# Side-chain changes in a minibinder for an enterococcal sugar transporter subunit

The target is the PTS lactose/cellobiose transporter subunit IIA from Enterococcus avium.

Target sequence: MRKQMEAIQAAKAGNMGQADSKIHDAEQAIVEAHHSQTDMLTKEAQGEKTEITLLTVHSQDHLMTSIAFCDLAKEVIGLYDYLQRS

Starting binder sequence: SKKDELKRLVDDVVDLILRFVLGFAEDTFALIKAAAKRGSSPSARRAVRLLMEEEEELFSILEEFVIEDEDLSKELKELKKEFEEFKKKFNQ

Co-folded model of the target and the binder:
Amino acid sequence: MRKQMEAIQAAKAGNMGQADSKIHDAEQAIVEAHHSQTDMLTKEAQGEKTEITLLTVHSQDHLMTSIAFCDLAKEVIGLYDYLQRS
Amino acid sequence: SKKDELKRLVDDVVDLILRFVLGFAEDTFALIKAAAKRGSSPSARRAVRLLMEEEEELFSILEEFVIEDEDLSKELKELKKEFEEFKKKFNQ
């Protein structure tokens, strides 16, 4: 979440290279976090019992929100870039 | 001009994103309070500490932005105040 928001701030300030760099960093962090989620899903599909709590659900919500914010941030960055070139 | 209108719309979209982050911080604080009511067990205290770290990060993100929406800015300040009061009581 932080890297996506920093990318938007950089684009608003006109620093498109920094914005792109922050998005790449965010995508890398998401890949790393997603491996843990995929492992849990695979284990449950194979019949292992996994304890699910509100904290587990909250953490998955944070991950899914961070993924969605990457896509939104890319679109916002493109709009700020367009506005500066025009 | 159309260009000025587009800029305002993009700024409005960013404000909506910030409002969503504030909503997530509100939900996180509600979980902190609920976890704290479970008592002093090691698992309950660990949950509170992890959620408090997340809450600090969310406030740090929100505070780095210049928030032009007066209602959003007021909501952030009120939530931050309530959280800081909770932290003082929890750490005593």
């Amino acid at each position: 979440m932080r890297k996506q928001m920093e990318a938007i701030q950089a684009a608003k300030a006109g620093n498109m290279g920094q914005a792109d760099s922050k998005i790449h960093d965010a995508e890398q962090a998401i890949v790393e976090a997603h491996h843990s989620q995929t492992d849990m899903l695979t284990k449950e599909a194979q019949g292992e019992k996994t304890e699910i709590t509100l904290l587990t659900v909250h953490s998955q919500d944070h991950l899914m929100t961070s993924i969605a914010f990457c896509d939104l941030a890319k679109e916002v960055i493109g709009l700020y870039d367009y506005l500066q070139r025009s | 001009s159309k260009k000025d209108e587009l800029k305002r719309l993009v700024d409005d979209v960013v404000d909506l994103i910030l409002r969503f982050v504030l909503g997530f911080a509100e939900d996180t604080f509600a979980l902190i309070k609920a976890a704290a009511k479970r008592g002093s067990s090691p698992s309950a205290r660990r949950a509170v500490r992890l959620l408090m770290e997340e809450e600090e990060e969310l406030f740090s993100i929100l505070e780095e932005f210049v928030i032009e929406d007066e209602d959003l800015s007021k909501e952030l300040k009120e939530l931050k105040k309530e959280f800081e009061e909770f932290k003082k009581k929890f750490n005593q």

All structures and binding outcomes here are computed predictions, and none has been measured.

## 1. D11N + F24L + L31Y

On the binder's first helix, D11 hydrogen-bonds to target Y80, F24 packs against target H58, D61 and H62, and L31 meets H58. Binding-wise, the variant is predicted to be essentially unchanged, and the starting design stays. N11 keeps the hydrogen bond. L24 trades the ring's contacts for target M1, while Y31 adds target L54, so losses and gains may cancel.

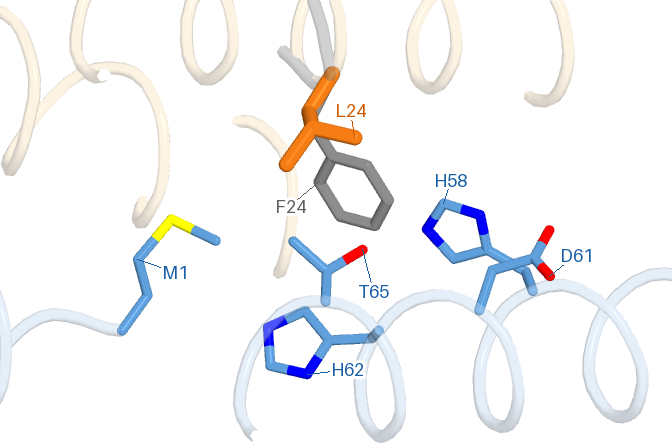
F24L near target M1, H58, D61 and H62, with the old side chain gray, the new one orange and target residues blue. The close-ups each come from a single predicted structure, whose polar contacts are dashed; the description keeps to bonds found in a majority of the models.

## 2. I17L + F20L

Both first-helix residues touch target F69, and I17 also reaches target M5. For binding, the pair is predicted to be beneficial, and it is carried forward. L17 lies against target F69 and L72, while L20 only grazes F69. Leucines may fit this hydrophobic surface more comfortably, though neither can be credited alone.

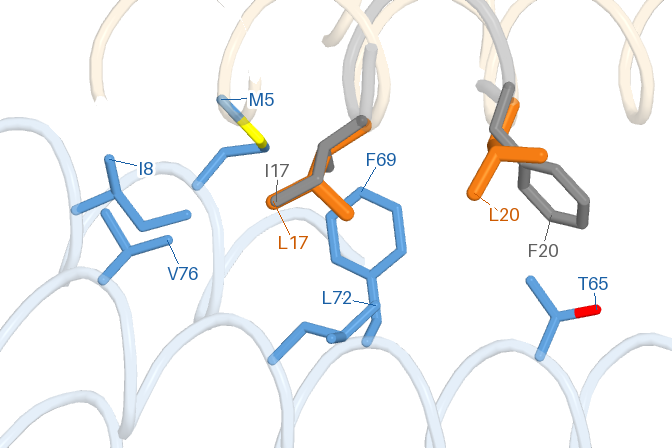
I17L + F20L beside target M5, F69 and L72.

## 3. L18H + F24W + I61M

Binder L18 touches target M5, F24 spans target M1, H58, D61 and H62, and second-helix I61 meets target M1 and R2. Following these changes, the binder is expected to bind about as tightly as the best design so far, which stays. H18 makes little contact and W24 keeps only H62, but M61 gains M5, perhaps compensating.

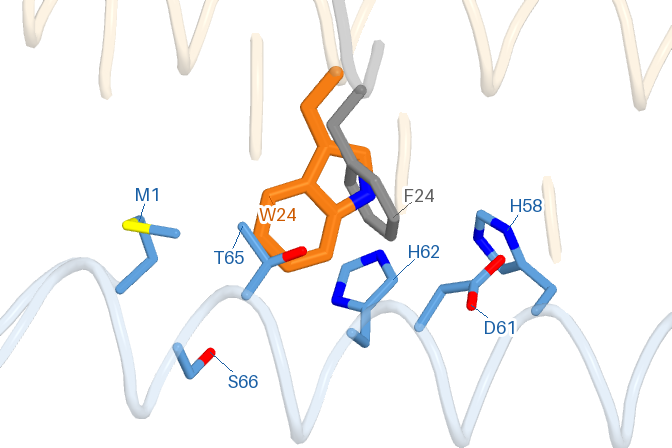
F24W near target M1, H58, D61 and H62.

## 4. V14M + F65Y

Binder V14 packs against target I8 and Y80, and loop residue F65 against target M5, E6 and Q9. Predicted affinity decreases relative to the best design so far, and both changes are dropped. M14 exchanges Y80 for M5, while Y65 hydrogen-bonds to the backbone of E6. That bond may not repay the altered packing.

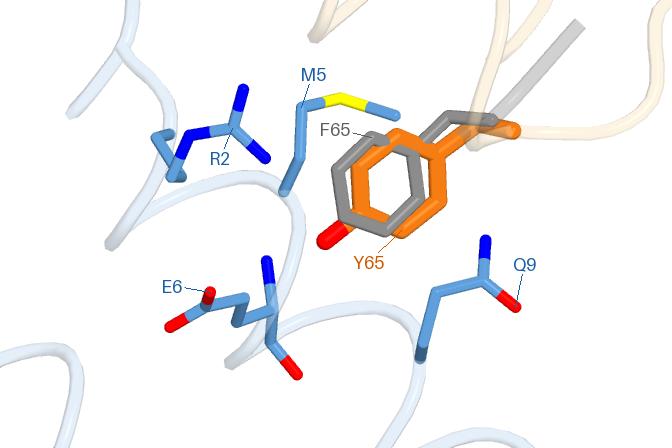
F65Y beside target M5, E6 and Q9.

## 5. V10I + D12F + D27R

On the first helix, V10 touches target L79 and Y80, while D12 and D27 have no steady partner. Modelled binding is improved, and all three changes are kept. I10 retains both contacts, and F12 makes no steady one. R27 forms a salt bridge with target D61 and a hydrogen bond with target T65. Replacing a negative charge with a positive one near D61 plausibly helps, although binder V13 and V14 also gain target V76.

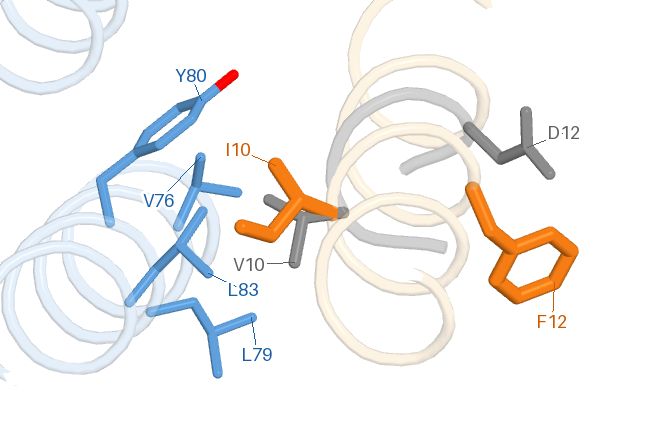
V10I + D12F, with target V76, L79, Y80 and L83.

## 6. L6V + F24R + F65L

Binder L6 rests on target Y82 and L83, F24 on the patch around target H62, and F65 on target M5 and Q9. The combination is predicted to be strongly detrimental and is discarded. V6 and L65 keep their partners, and R24 hydrogen-bonds to target H58 and H62 and pairs with target D61. The contacts alone do not explain the loss, though stripping water from arginine may cost more than those bonds return.

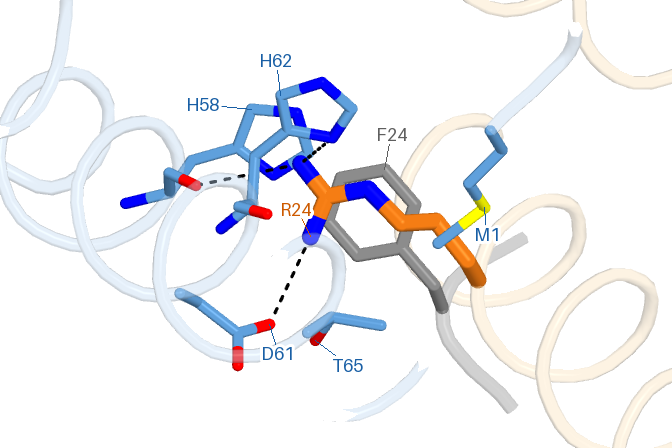
F24R among target H58, D61 and H62.

## 7. F24Y + S60T

Binder F24 covers target M1, H58, D61 and H62, and second-helix S60 hydrogen-bonds to target R2. This variant is expected to bind far less tightly than the best design so far, and it is set aside. Y24 trades D61 for target T65, T60 scarcely reaches R2, and binder R27 loses its salt bridge. Losing two polar anchors may explain the drop, but neither change can be singled out.

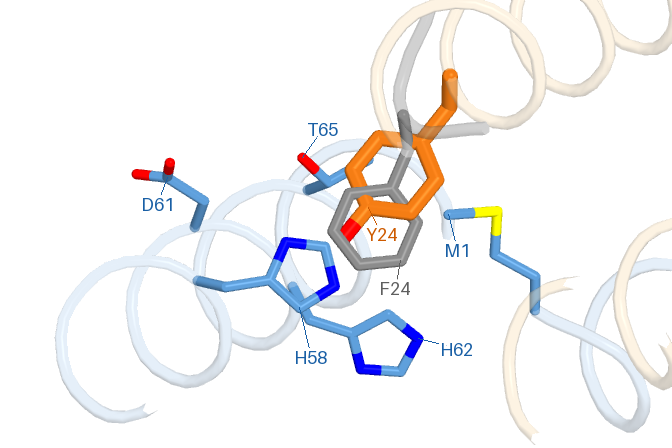
F24Y near target H58, D61, H62 and T65.

## 8. L20F + F24L

Binder L20 touches target F69, one helical turn from F24 and its histidine-rich patch. Computed affinity decreases, so neither change is retained. F20 adds target T65, but L24 touches only target M1 and T65, and contacts with target V76 disappear. Variant 1 tolerated L24, so its cost, if any, probably depends on its neighbors.

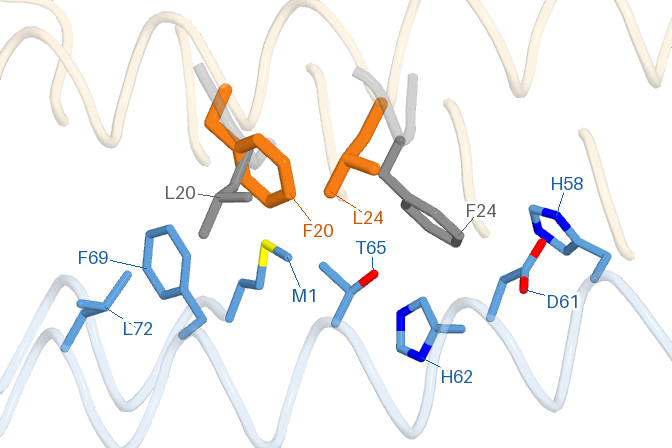
L20F + F24L near target M1, H62, T65 and F69.

## 9. L6P + V13L

Near the start of the first helix, L6 meets target Y82 and L83, and V13 meets target V76. Binding is predicted to be improved, and this becomes the best design so far. Both new residues keep these partners, while binder K3 gains a hydrogen bond to the backbone of L83 and binder L20 reaches target A68. Proline is often tolerated near a helix's beginning, and the pair may seat this helix better.

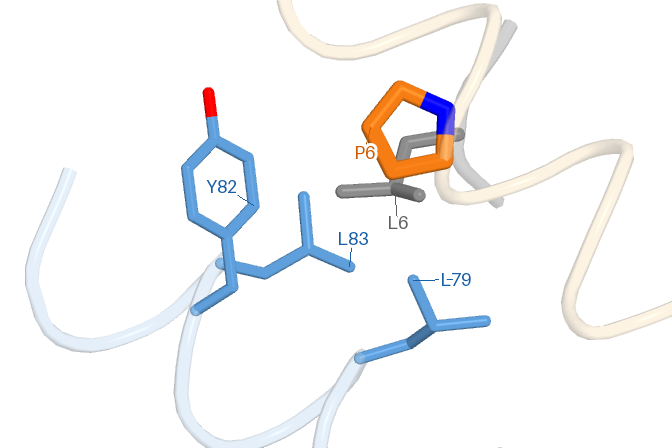
L6P beside target L79, Y82 and L83.

## 10. P6R + E64H

Binder P6 packs against target Y82 and L83, and second-helix E64 forms a salt bridge with target R2. For modelled binding, the pair is strongly detrimental, and it is dropped. R6 keeps only L83, H64 hydrogen-bonds to target Q9 in place of the salt bridge, and binder L9 and L13 lose target L79 and V76. Weakening both hydrophobic packing and charge pairing is the likely cause.

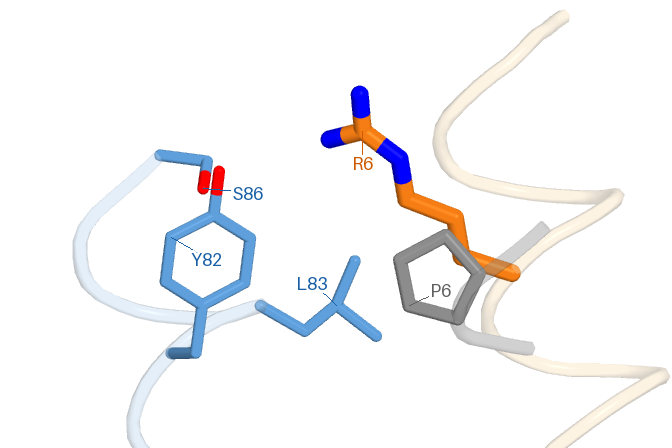
P6R near target Y82, L83 and S86.

## 11. L18M + S60E + L62A

Binder L18 brushes target M5, S60 hydrogen-bonds to target R2, and L62 has no steady partner. The variant is expected to bind more tightly than the best design so far and replaces it. E60 forms a salt bridge with R2, M18 grazes target F69, and A62 remains unpaired. The added charge pair is an attractive explanation, though it is not tested alone.

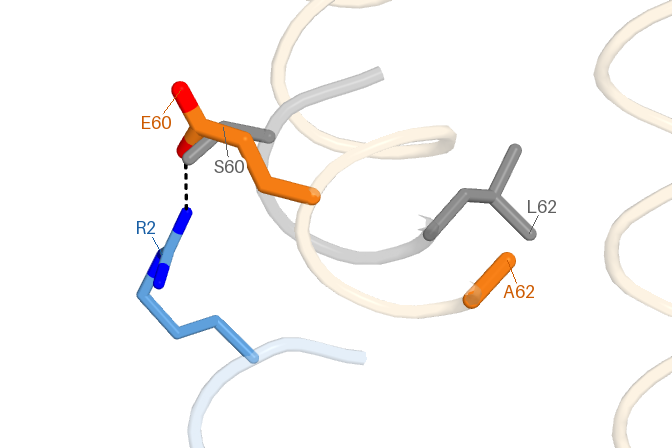
S60E + L62A, with target R2.

## 12. K3R + E54R

Binder K3 lies against target L83 and S86, and second-helix E54 hydrogen-bonds to target H58. Predicted affinity is maintained, and the changes are not adopted. R3 hydrogen-bonds to the backbone of L83, while R54 bonds to H58 and touches target H62. Histidine can donate or accept a hydrogen bond, which may let it tolerate either charge.

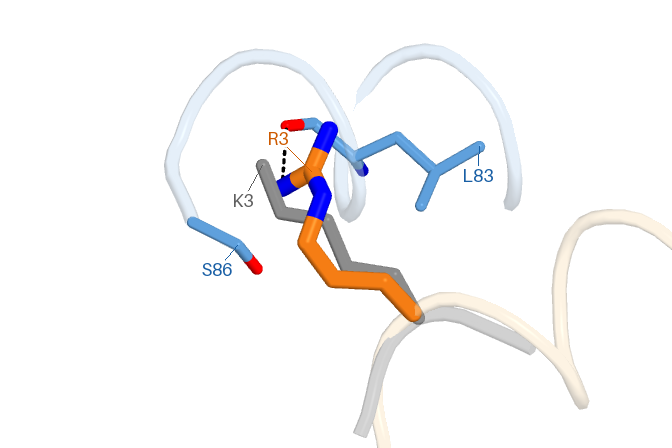
K3R beside target L83 and S86.

## 13. K2P + K7E + L16K

Binder K2, in the opening loop, skims target Y82 and S86, K7 packs against target L83, and L16 grazes target L72. Computed binding is about unchanged, and the best design so far stays. P2 has no steady contact, while E7 and K16 preserve their predecessors' contacts. These positions appear peripheral enough for charge to matter little.

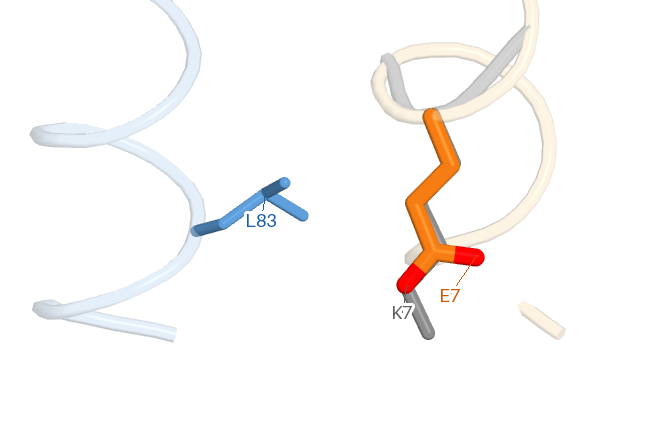
K7E beside target L83.

## 14. L9Y + L58F + E60D

Binder L9 touches target L79, L58 just reaches target M1, and E60 pairs with target R2. The set is predicted to be detrimental and is left behind. Y9 keeps L79 and F58 packs against M1 and target H62, but the shorter D60 loses the salt bridge. Binder R27 also stops packing against target D61. The lost interactions or the added bulk could be responsible.

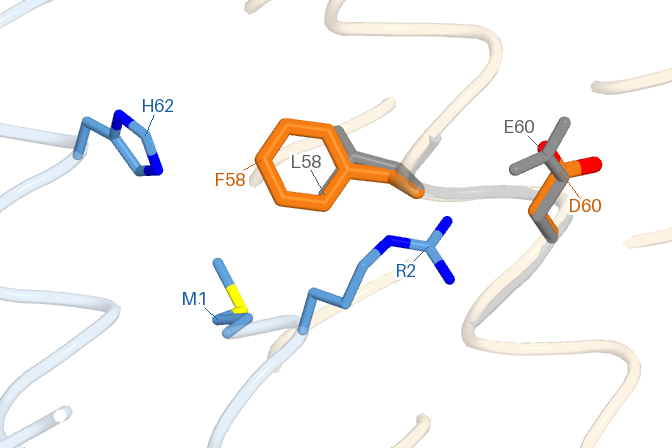
L58F + E60D near target M1, R2 and H62.

## 15. L13Q + E64I

Binder L13 packs against target E75 and V76, while E64 touches target M5 and makes a backbone hydrogen bond with target Q9. The binder is expected to bind less tightly, so both changes are dropped. Q13 makes only glancing contacts, and I64 packs against M5 and Q9 without the hydrogen bond. Glutamine probably suits the surface at V76 poorly, though losing E64 may also contribute.

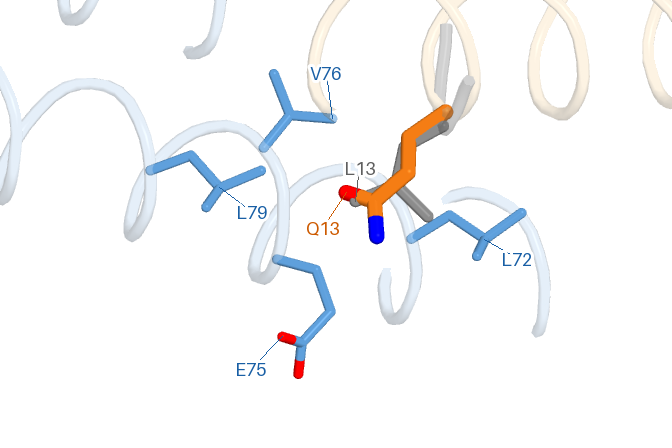
L13Q near target E75, V76 and L79.

## 16. K3G + I10F + L17Y

Along the first helix, K3 touches target L83 and S86, I10 target L79 and Y80, and L17 target F69 and L72. Predicted affinity decreases sharply, and the variant is discarded. No reliable bound arrangement emerges, so new contacts cannot be assigned. Two aromatic rings may overfill sites suited to aliphatic side chains, and glycine may loosen the helix.

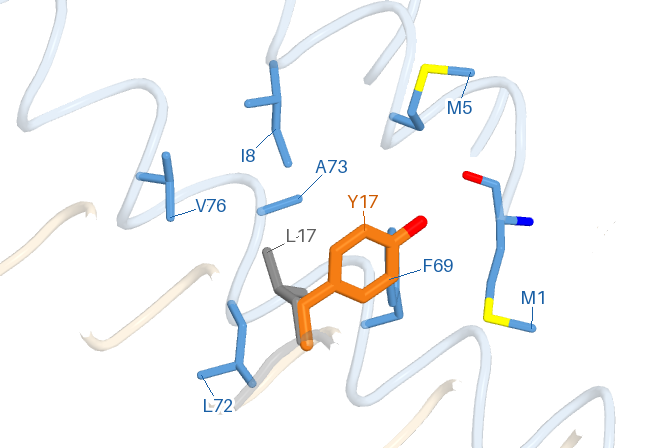
L17Y, with the variant laid onto the earlier design's pose, near target M5, F69, L72 and V76.

## 17. F24Y + E60D

Binder F24 contacts target M1, H58, D61, H62 and T65, and E60 pairs with target R2. Binding is predicted to be about unchanged, and the pair is not adopted. Y24 keeps all five partners and adds a hydrogen bond to H58, while D60 hardly reaches R2. The effects may offset each other, or both may be small. Evidently neither change is always harmful, despite variants 7 and 14.

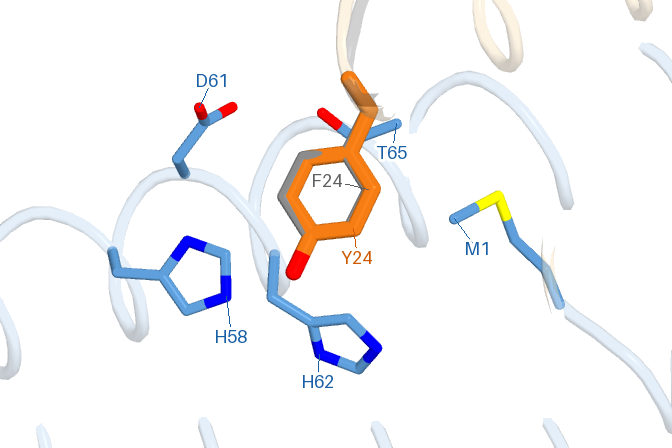
F24Y among target M1, H58, D61, H62 and T65.

## What the predictions favor

The best design overall is variant 11, which has a confidently modelled interface and is predicted to bind far better than the start. It carries L6P + V10I + D12F + V13L + I17L + L18M + F20L + D27R + S60E + L62A.

Final binder sequence: SKKDEPKRLIDFLVDLLMRLVLGFAERTFALIKAAAKRGSSPSARRAVRLLMEEEEELFEIAEEFVIEDEDLSKELKELKKEFEEFKKKFNQ

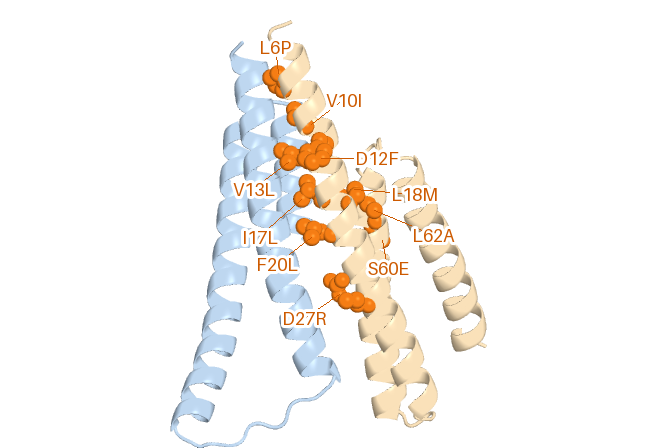
The final complex, with the target pale blue, the binder pale orange and side chains that differ from the start as orange spheres.

The predictions favor moderately sized nonpolar side chains along the binder's first helix. P6 and I10 cover target L79, Y80, Y82 and L83, L13 meets target V76, and L17 and L20 surround target F69. Phenylalanine at binder position 24 spans the patch around target H58 and H62, where tyrosine, tryptophan or leucine is tolerated in some combinations but never accompanies a predicted gain. Binder I61 and F65 cover target M5.

Charge is favored where it has a partner, with binder R27 facing target D61 and binder E57 and E60 facing target R2. Binder positions 2, 3, 7, 16 and 54 appear more forgiving.

The predictions argue against arginine at binder position 6 or 24, glutamine at 13, aromatic rings at both 10 and 17, and replacing E64. These changes were all tested alongside others, so each is a caution that depends on context.